The target is Enhancer of rudimentary homolog: MSHTILLVQPTKRPEGRTYADYESVNECMEGVCKMYEEHLKRMNPNSPSITYDISQLFDFVDDLADLSCLVYRADTQTYQPYNKDWIKEKIYVLLRRQAQQAGK

The starting binder is a nanobody, numbered sequentially along its chain: EVQLVESGGGLVQAGGSLRLSCAASGRLSRYPDVGWFRQAPGKERTFVARIDIYLGSIYYADSVKGRFTISRDNAKNTVYLQMNSLKPEDTAIYYCAAEKLTVGGPNLDYWGQGTQVTVSS

Backbone model:
Amino acid sequence: MSHTILLVQPTKRPEGRTYADYESVNECMEGVCKMYEEHLKRMNPNSPSITYDISQLFDFVDDLADLSCLVYRADTQTYQPYNKDWIKEKIYVLLRRQAQQAGK
Amino acid sequence: EVQLVESGGGLVQAGGSLRLSCAASGRLSRYPDVGWFRQAPGKERTFVARIDIYLGSIYYADSVKGRFTISRDNAKNTVYLQMNSLKPEDTAIYYCAAEKLTVGGPNLDYWGQGTQVTVSS
Repeated sequence: MSHTILLVQPTKRPEGRTYADYESVNECMEGVCKMYEEHLKRMNPNSPSITYDISQLFDFVDDLADLSCLVYRADTQTYQPYNKDWIKEKIYVLLRRQAQQAGK
Repeated sequence: EVQLVESGGGLVQAGGSLRLSCAASGRLSRYPDVGWFRQAPGKERTFVARIDIYLGSIYYADSVKGRFTISRDNAKNTVYLQMNSLKPEDTAIYYCAAEKLTVGGPNLDYWGQGTQVTVSS
């Protein structure tokens, strides 16, 4: 379990910067997915459920002006920064594992 | 929805080479897991090779390791299978397949129509 800080800049305007923190990398990756899911809910408010594929999620992530995270390392007592590409890879691993557990 | 069209099959002598292409009708980058399967007459379809761009993983069936190489060119929306040192047992219809990983619904598999490869002894 590694405390993880997500840093988000949705557009080029710096006043839109925000952050969120999580108890683990996996929870942070789920947080990114939920950010996209909230975007879909705003676009489709009457839909009873949310469905998307990984490429739609990653297009959304790519359209963010910036996305990065800081992961706590207990062995060094420091935060390691990771970029958008690393985040996309971790999201893919998480979602692939979840699909396997659901028998997909 | 993507449509996949295989090409490059044909008749070749044992020991020869062929390069198969799989052209996608849309953005191939939307399908991180793409591969080749083959089906000999009267047999079930079997795995040949696949590539996963996010995991950086390339997998081959044991029967083709060292002889076949899979690659993809997302800019050209194309997947390739370079087949060297071909053997008569490689004779089959070769299919390209792509998997779309989906949240909130079933994963979707897309298949091409296949291209015939015949290796004569």

Every structure and outcome described here is a computer prediction, and none has been measured.

## Design 1: asparagine 107 to aspartate

Swapping the binder's asparagine 107 to aspartate, in CDR3, leaves predicted binding about the same. Asn107 rests against the target's Lys104 and hydrogen-bonds to it. Aspartate stays against that lysine and forms a salt bridge instead. Pairing opposite charges looks attractive, but Lys104 ends the target chain, where mobility and competition from water may make one polar contact worth about as much as another. The starting nanobody remains the baseline, the best design so far and the one on which the next swap is made.

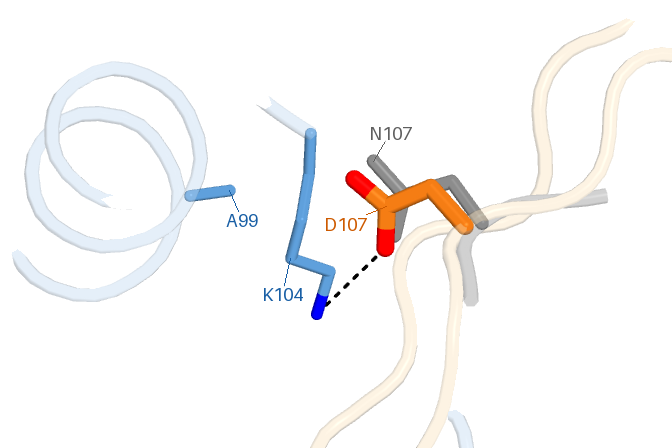
Binder position 107 is shown with the old asparagine in gray and the new aspartate in orange, alongside the target's Ala99 and Lys104 in blue. In every panel, a dashed line is a polar contact in that particular model; the description keeps to bonds found in a majority of the models.

## Design 2: valine 103 to isoleucine

Changing valine 103 to isoleucine in the binder's CDR3 is predicted to leave the stability of the complex essentially unchanged. Both residues form a backbone-to-backbone hydrogen bond with the target's Tyr52 and lie against its Tyr52 and Leu95. Isoleucine, larger by one carbon, also reaches the target's Asp53, though a hydrocarbon probably gains little from touching a charged residue. The baseline keeps its valine.

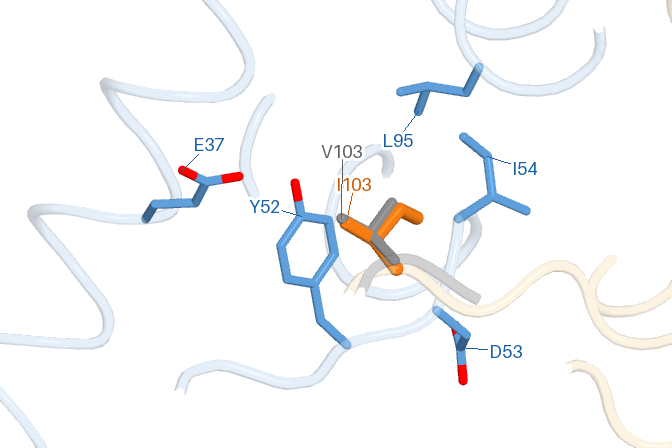
The swap of valine 103 to isoleucine is shown with the target's Glu37, Tyr52, Asp53, Ile54 and Leu95.

## Design 3: leucine 101 to phenylalanine

With a swap of leucine 101 to phenylalanine in CDR3, the nanobody is predicted to bind more tightly. Leu101 sits among the target's Ile54, Tyr92 and Leu95, and its backbone hydrogen-bonds to that of Ile54. Phenylalanine preserves all of this and extends to the target's Arg96 and Ala99.

The broad ring likely fills this largely nonpolar space between helices more completely. The gain comes even though the binder's Asn107 loses its hydrogen bond and close packing with the target's Lys104. This design becomes the baseline, carrying Phe101 forward.

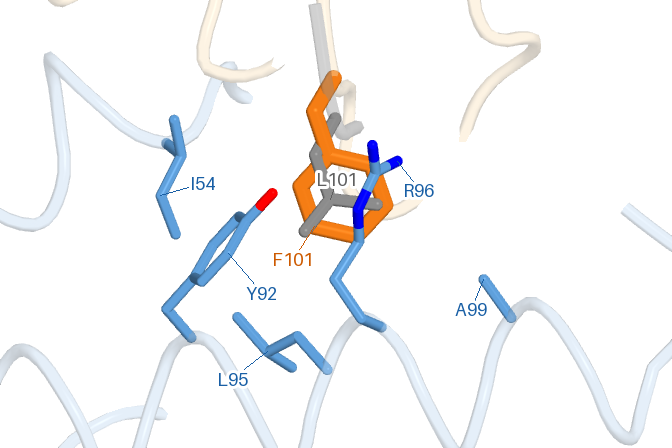
The swap of leucine 101 to phenylalanine is shown with the target's Ile54, Tyr92, Leu95, Arg96 and Ala99.

## Design 4: aspartate 33 to glycine

Turning the binder's aspartate 33 to glycine, in CDR1, makes no clear difference to predicted binding. Asp33 forms a salt bridge with the target's Arg96, whereas glycine has no lasting contact. The binder's Arg50 also ends up near the like-charged Arg96, and its Val103 comes away from the target's Leu95.

These changes all look unfavorable, so the contacts do not explain the result. The Asp33 bridge may be dispensable because the binder's Glu99 also pairs with Arg96. The swap is not kept.

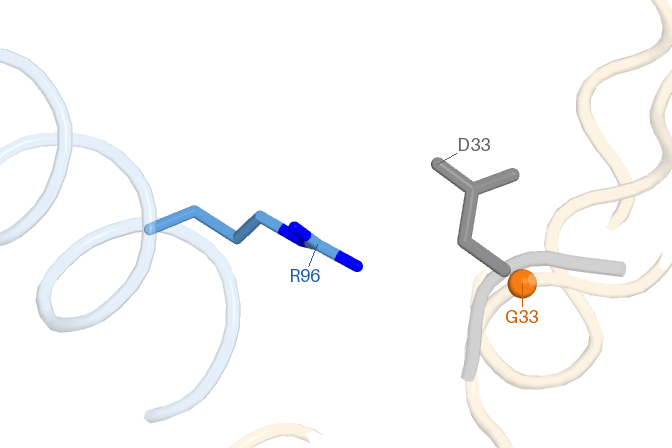
The swap of aspartate 33 to glycine is shown with the target's Arg96.

## Design 5: asparagine 107 to glycine

The swap of asparagine 107 to glycine in the binder's CDR3 is predicted to destabilize the complex. In the current baseline, Asn107 only grazes the target's Arg96 and Lys104, and glycine makes no consistent contact. So small a loss hardly accounts for the outcome. One possibility is that glycine's flexible backbone loosens the loop. Asn107 stays.

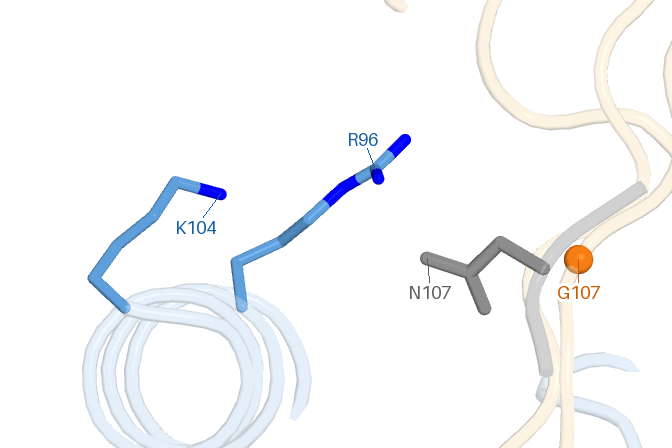
The swap of asparagine 107 to glycine is shown with the target's Arg96 and Lys104.

## Design 6: arginine 27 to tyrosine

A nanobody with arginine 27 changed to tyrosine, in CDR1, is predicted to bind more weakly. Arg27 forms a salt bridge with the target's Asp59, while the uncharged tyrosine finds no stable partner. The binder's Arg30 switches from the target's Asp53 to Asp59, and its Val103 loses contact with the target's Leu95. That rearrangement apparently fails to make up for a positive charge at position 27, and the baseline stands.

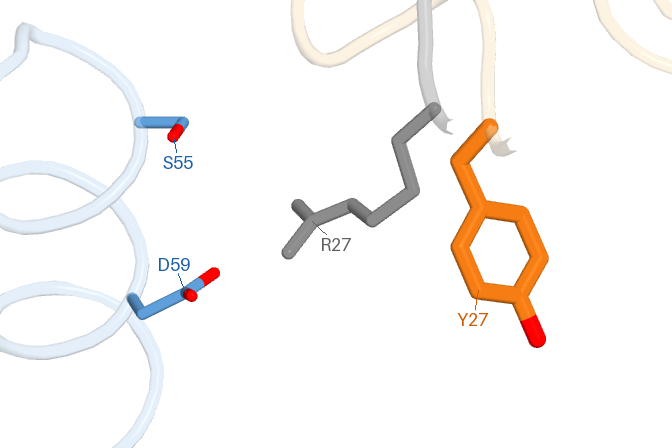
The swap of arginine 27 to tyrosine is shown with the target's Ser55 and Asp59.

## Design 7: glycine 104 to leucine

Changing the binder's glycine 104 to leucine, in CDR3, is predicted to destabilize the complex severely. Gly104 only brushes the target's Ile50 and Thr51. Leucine lies against the target's Glu37, and both it and the neighboring binder residue Val103 gain backbone hydrogen bonds to Thr51.

Added contacts therefore need not mean a better design. A greasy side chain beside a carboxylate is a poor match, and the loop may need a backbone shape that glycine adopts easily, though the contacts establish neither cause. The baseline keeps Gly104.

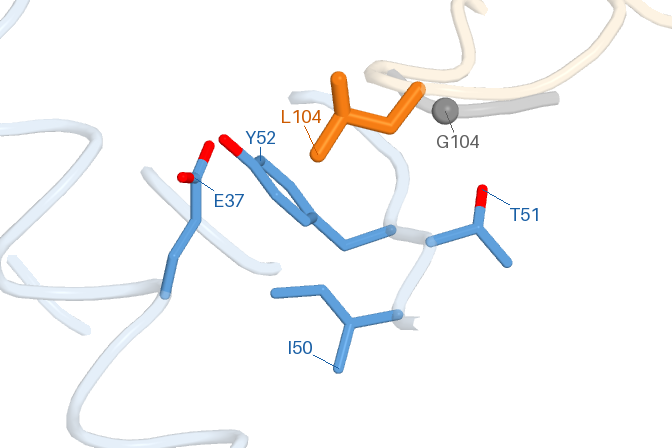
The swap of glycine 104 to leucine is shown with the target's Glu37, Ile50, Thr51 and Tyr52.

## Design 8: serine 29 to isoleucine

Predicted binding holds roughly steady when the binder's serine 29 changes to isoleucine in CDR1. Serine skims the target's Ile54 and Ser55, and isoleucine settles against nothing on the target, so its added hydrophobic surface seems to go unused. The binder's Arg30 again trades the target's Asp53 for Asp59, with no evident net effect. The baseline is unchanged.

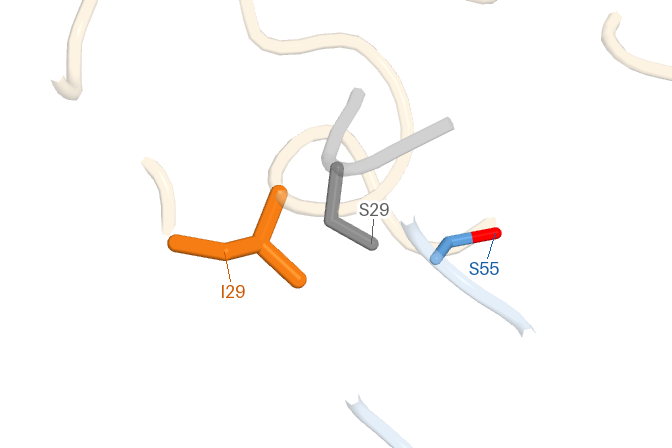
The swap of serine 29 to isoleucine is shown with the target's Ser55.

## Design 9: glutamate 99 to aspartate

Shortening the binder's glutamate 99 to aspartate, in CDR3, gives a design predicted to bind more weakly. Either acid forms a salt bridge with the target's Arg96, but with aspartate here, the binder's Asp33 loses its own bridge to that arginine.

Design 4 gives up the Asp33 bridge without a clear penalty, so that loss alone is an unlikely explanation. The shorter side chain may instead hold Arg96 in a less favorable position. Glu99 is retained.

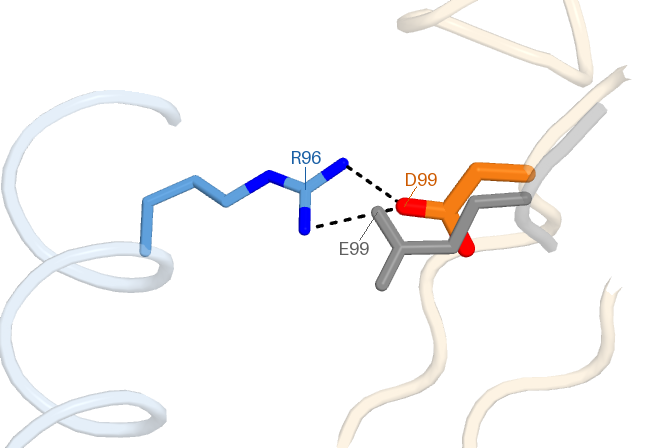
The swap of glutamate 99 to aspartate is shown with the target's Arg96.

## Design 10: proline 32 to phenylalanine

Swapping proline 32 to phenylalanine in the binder's CDR1 is predicted to destabilize the complex. Proline nestles against the target's Ile54 and Tyr92, while phenylalanine keeps hold of neither.

The surrounding loop changes its contacts too. The binder's Tyr31 moves onto the target's Ile54 and Ser55, and its Arg27 loses the bridge to the target's Asp59. Binder Arg30 leaves the target's Asp53 and Ser55 and approaches its positively charged Lys88. The ring is probably too large for this spot and displaces the loop. The swap is dropped.

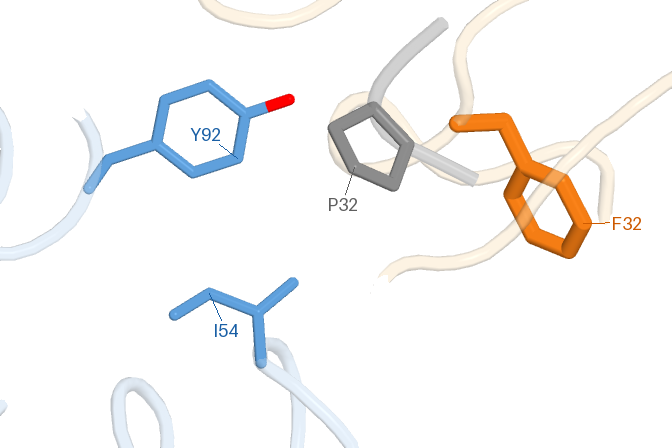
The swap of proline 32 to phenylalanine is shown with the target's Ile54 and Tyr92.

## Design 11: glycine 105 to tyrosine

The nanobody is predicted to bind more weakly after a swap of glycine 105 to tyrosine in CDR3. The backbone of Gly105 hydrogen-bonds to the target's Lys104. Tyrosine loses that bond and gains no persistent contact, although the binder's Thr102 now touches the target's Asp53. As at the preceding glycine, a bulky side chain may disturb the shape of the loop. Gly105 remains in the baseline.

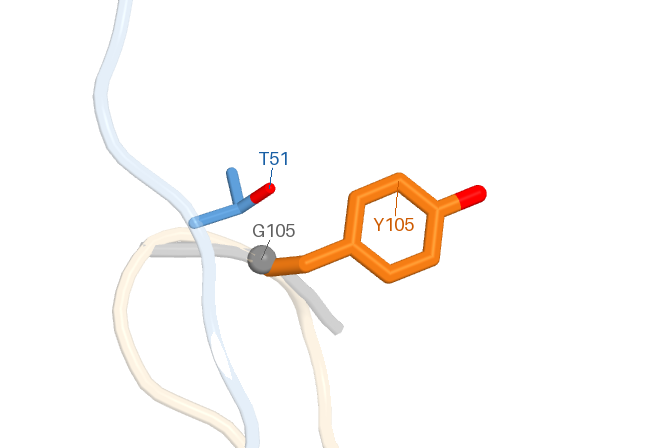
The swap of glycine 105 to tyrosine is shown with the target's Thr51.

## Design 12: tyrosine 54 to histidine

With tyrosine 54 changed to histidine in CDR2, the binder is predicted to bind much more weakly. In the baseline, Tyr54 lies against a hydrophobic patch formed by the target's Ile54, Phe58 and Tyr92. Histidine reaches only Tyr92, and the bridge from the binder's Asp33 to the target's Arg96 also disappears. Histidine is aromatic, but it is probably too small and polar to cover this patch. The baseline keeps tyrosine.

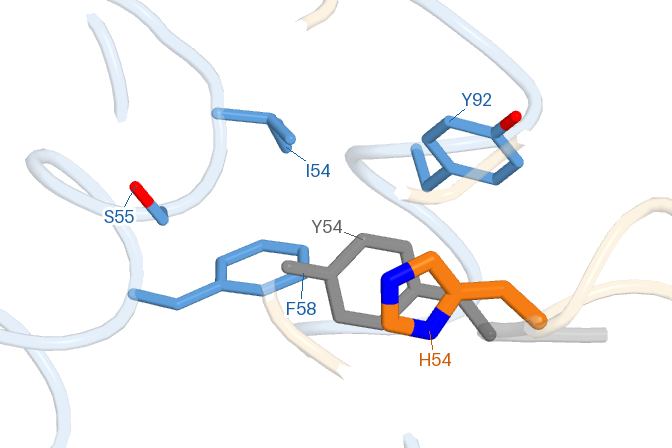
The swap of tyrosine 54 to histidine is shown with the target's Ile54, Ser55, Phe58 and Tyr92.

## Design 13: tyrosine 54 to glycine

Changing the same binder residue, tyrosine 54, to glycine is predicted to destabilize the complex greatly. The ring that covers the target's Ile54, Phe58 and Tyr92 is gone, and the nanobody can no longer be placed reliably on the target, so there are no trustworthy new contacts to describe. Together with the histidine result, this suggests that the binder's Tyr54 anchors the interface. It stays in place.

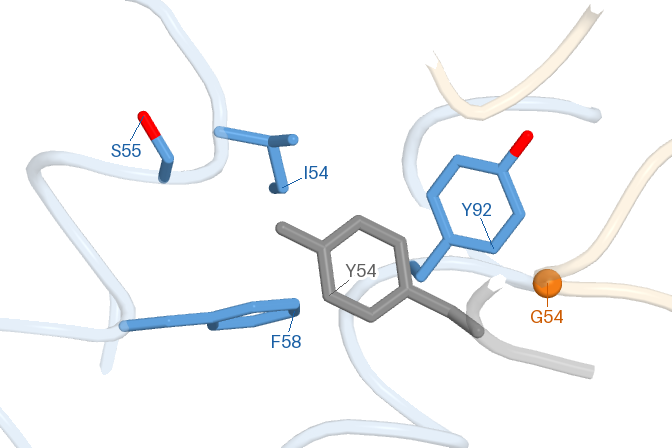
The swap of tyrosine 54 to glycine is shown with the target's Ile54, Ser55, Phe58 and Tyr92.

## Design 14: phenylalanine 101 to tyrosine

Swapping phenylalanine 101 to tyrosine in CDR3 yields a nanobody predicted to bind far more weakly. Phe101 is surrounded by the target's Ile54, Tyr92, Leu95, Arg96 and Ala99. With tyrosine, the modelled arrangement is too uncertain for its contacts to be read.

The only chemical difference is a hydroxyl group. Since the site accepts leucine and favors phenylalanine, it plausibly lacks either room or a hydrogen-bond partner for that polar tip. Phe101 is retained.

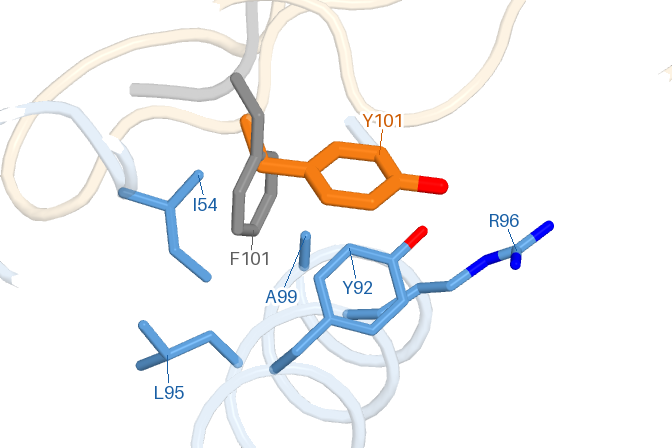
The swap of phenylalanine 101 to tyrosine is shown with the target's Ile54, Tyr92, Leu95, Arg96 and Ala99.

## Design 15: aspartate 33 to glutamate and valine 103 to isoleucine

Two binder swaps made together, aspartate 33 to glutamate in CDR1 and valine 103 to isoleucine in CDR3, are predicted to stabilize the complex. Glu33 gives up aspartate's salt bridge with the target's Arg96 and makes only glancing contact with that residue and Tyr92. Ile103 keeps valine's backbone hydrogen bond to the target's Tyr52 and its packing against Tyr52 and Leu95, and adds the target's Ile54.

Fuller hydrophobic packing is a tempting explanation. However, isoleucine alone makes no clear difference in design 2, before Phe101 is present, and Glu33 is never tried alone, so neither swap can take the credit. Both enter the new baseline.

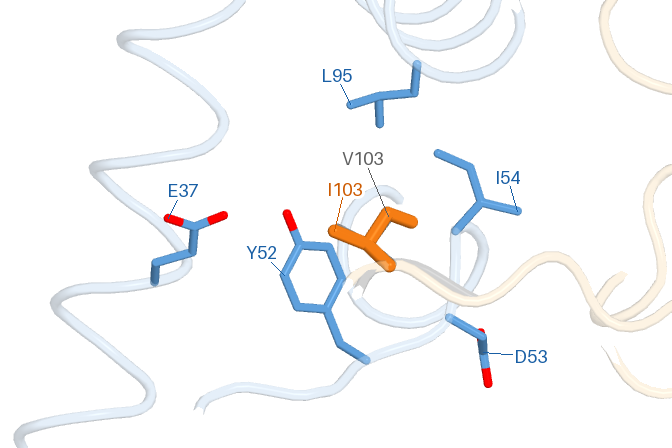
The swap of valine 103 to isoleucine is shown with the target's Glu37, Tyr52, Asp53, Ile54 and Leu95.

## Design 16: proline 32 to alanine

After a swap of proline 32 to alanine in CDR1, the nanobody is predicted to bind more tightly. Proline touches the target's Ile54 and Tyr92, and alanine only Tyr92. In CDR2, however, the binder's Tyr54 regains a contact with the target's Ile54 that the current baseline lacks, and its Leu55 now reaches the target's Glu89 and Val93.

Meanwhile, the binder's Arg30 and Lys100 lose their salt bridges to the target's Asp53, and Arg30 leaves the target's Ser55. A small residue at position 32 may let CDR2 settle closer, with packing that outweighs those losses. This would also fit the poor result for bulky phenylalanine. Ala32 is carried forward.

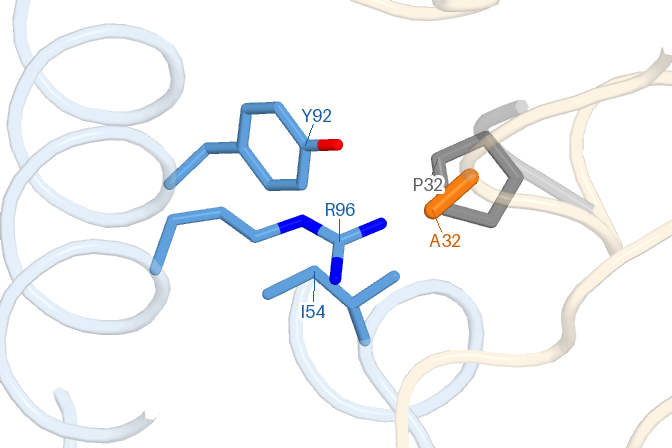
The swap of proline 32 to alanine is shown with the target's Ile54, Tyr92 and Arg96.

## What the predictions favor

Design 16 is the best overall and is predicted to bind far more tightly than the starting nanobody, with a confidently modelled interface. It combines proline 32 to alanine, aspartate 33 to glutamate, leucine 101 to phenylalanine and valine 103 to isoleucine.

Its sequence is: EVQLVESGGGLVQAGGSLRLSCAASGRLSRYAEVGWFRQAPGKERTFVARIDIYLGSIYYADSVKGRFTISRDNAKNTVYLQMNSLKPEDTAIYYCAAEKFTIGGPNLDYWGQGTQVTVSS

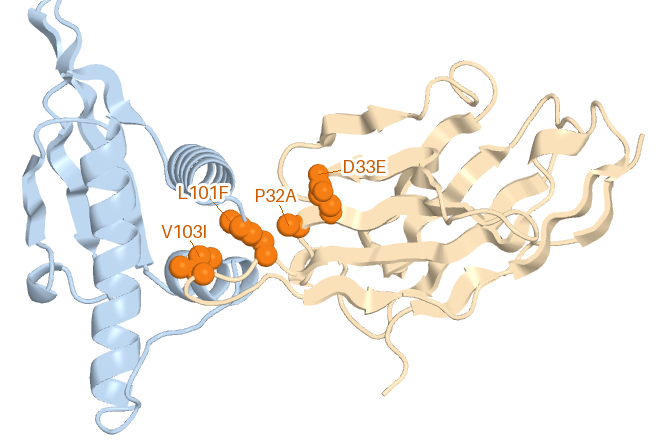
The whole final complex is shown with the target in pale blue, the binder in pale orange and the side chains that differ from the start as orange spheres.

Above all, the predictions favor close hydrophobic packing around the target's Ile54, Phe58, Tyr92 and Leu95. On the binder, this means phenylalanine at 101 and tyrosine at 54, supported by Leu55 and a small side chain at 32. A branched hydrophobic residue suits binder position 103, with isoleucine favored in the company of Glu33 and Phe101. The backbones of binder residues 101 and 103 also pair with those of the target's Ile54 and Tyr52, respectively.

Among the charged contacts, the predictions favor keeping the binder's Arg27 opposite the target's Asp59, and a full-length glutamate at binder position 99 opposite the target's Arg96. Salt bridges from binder positions 30, 33 and 100 appear expendable, and adding one at 107 brings no clear gain.

The binder changes to avoid, by these predictions, are a hydroxyl on the ring at 101, a smaller or more polar residue at 54, a large ring at 32, glycine at 107, and bulky replacements for the glycines at 104 and 105.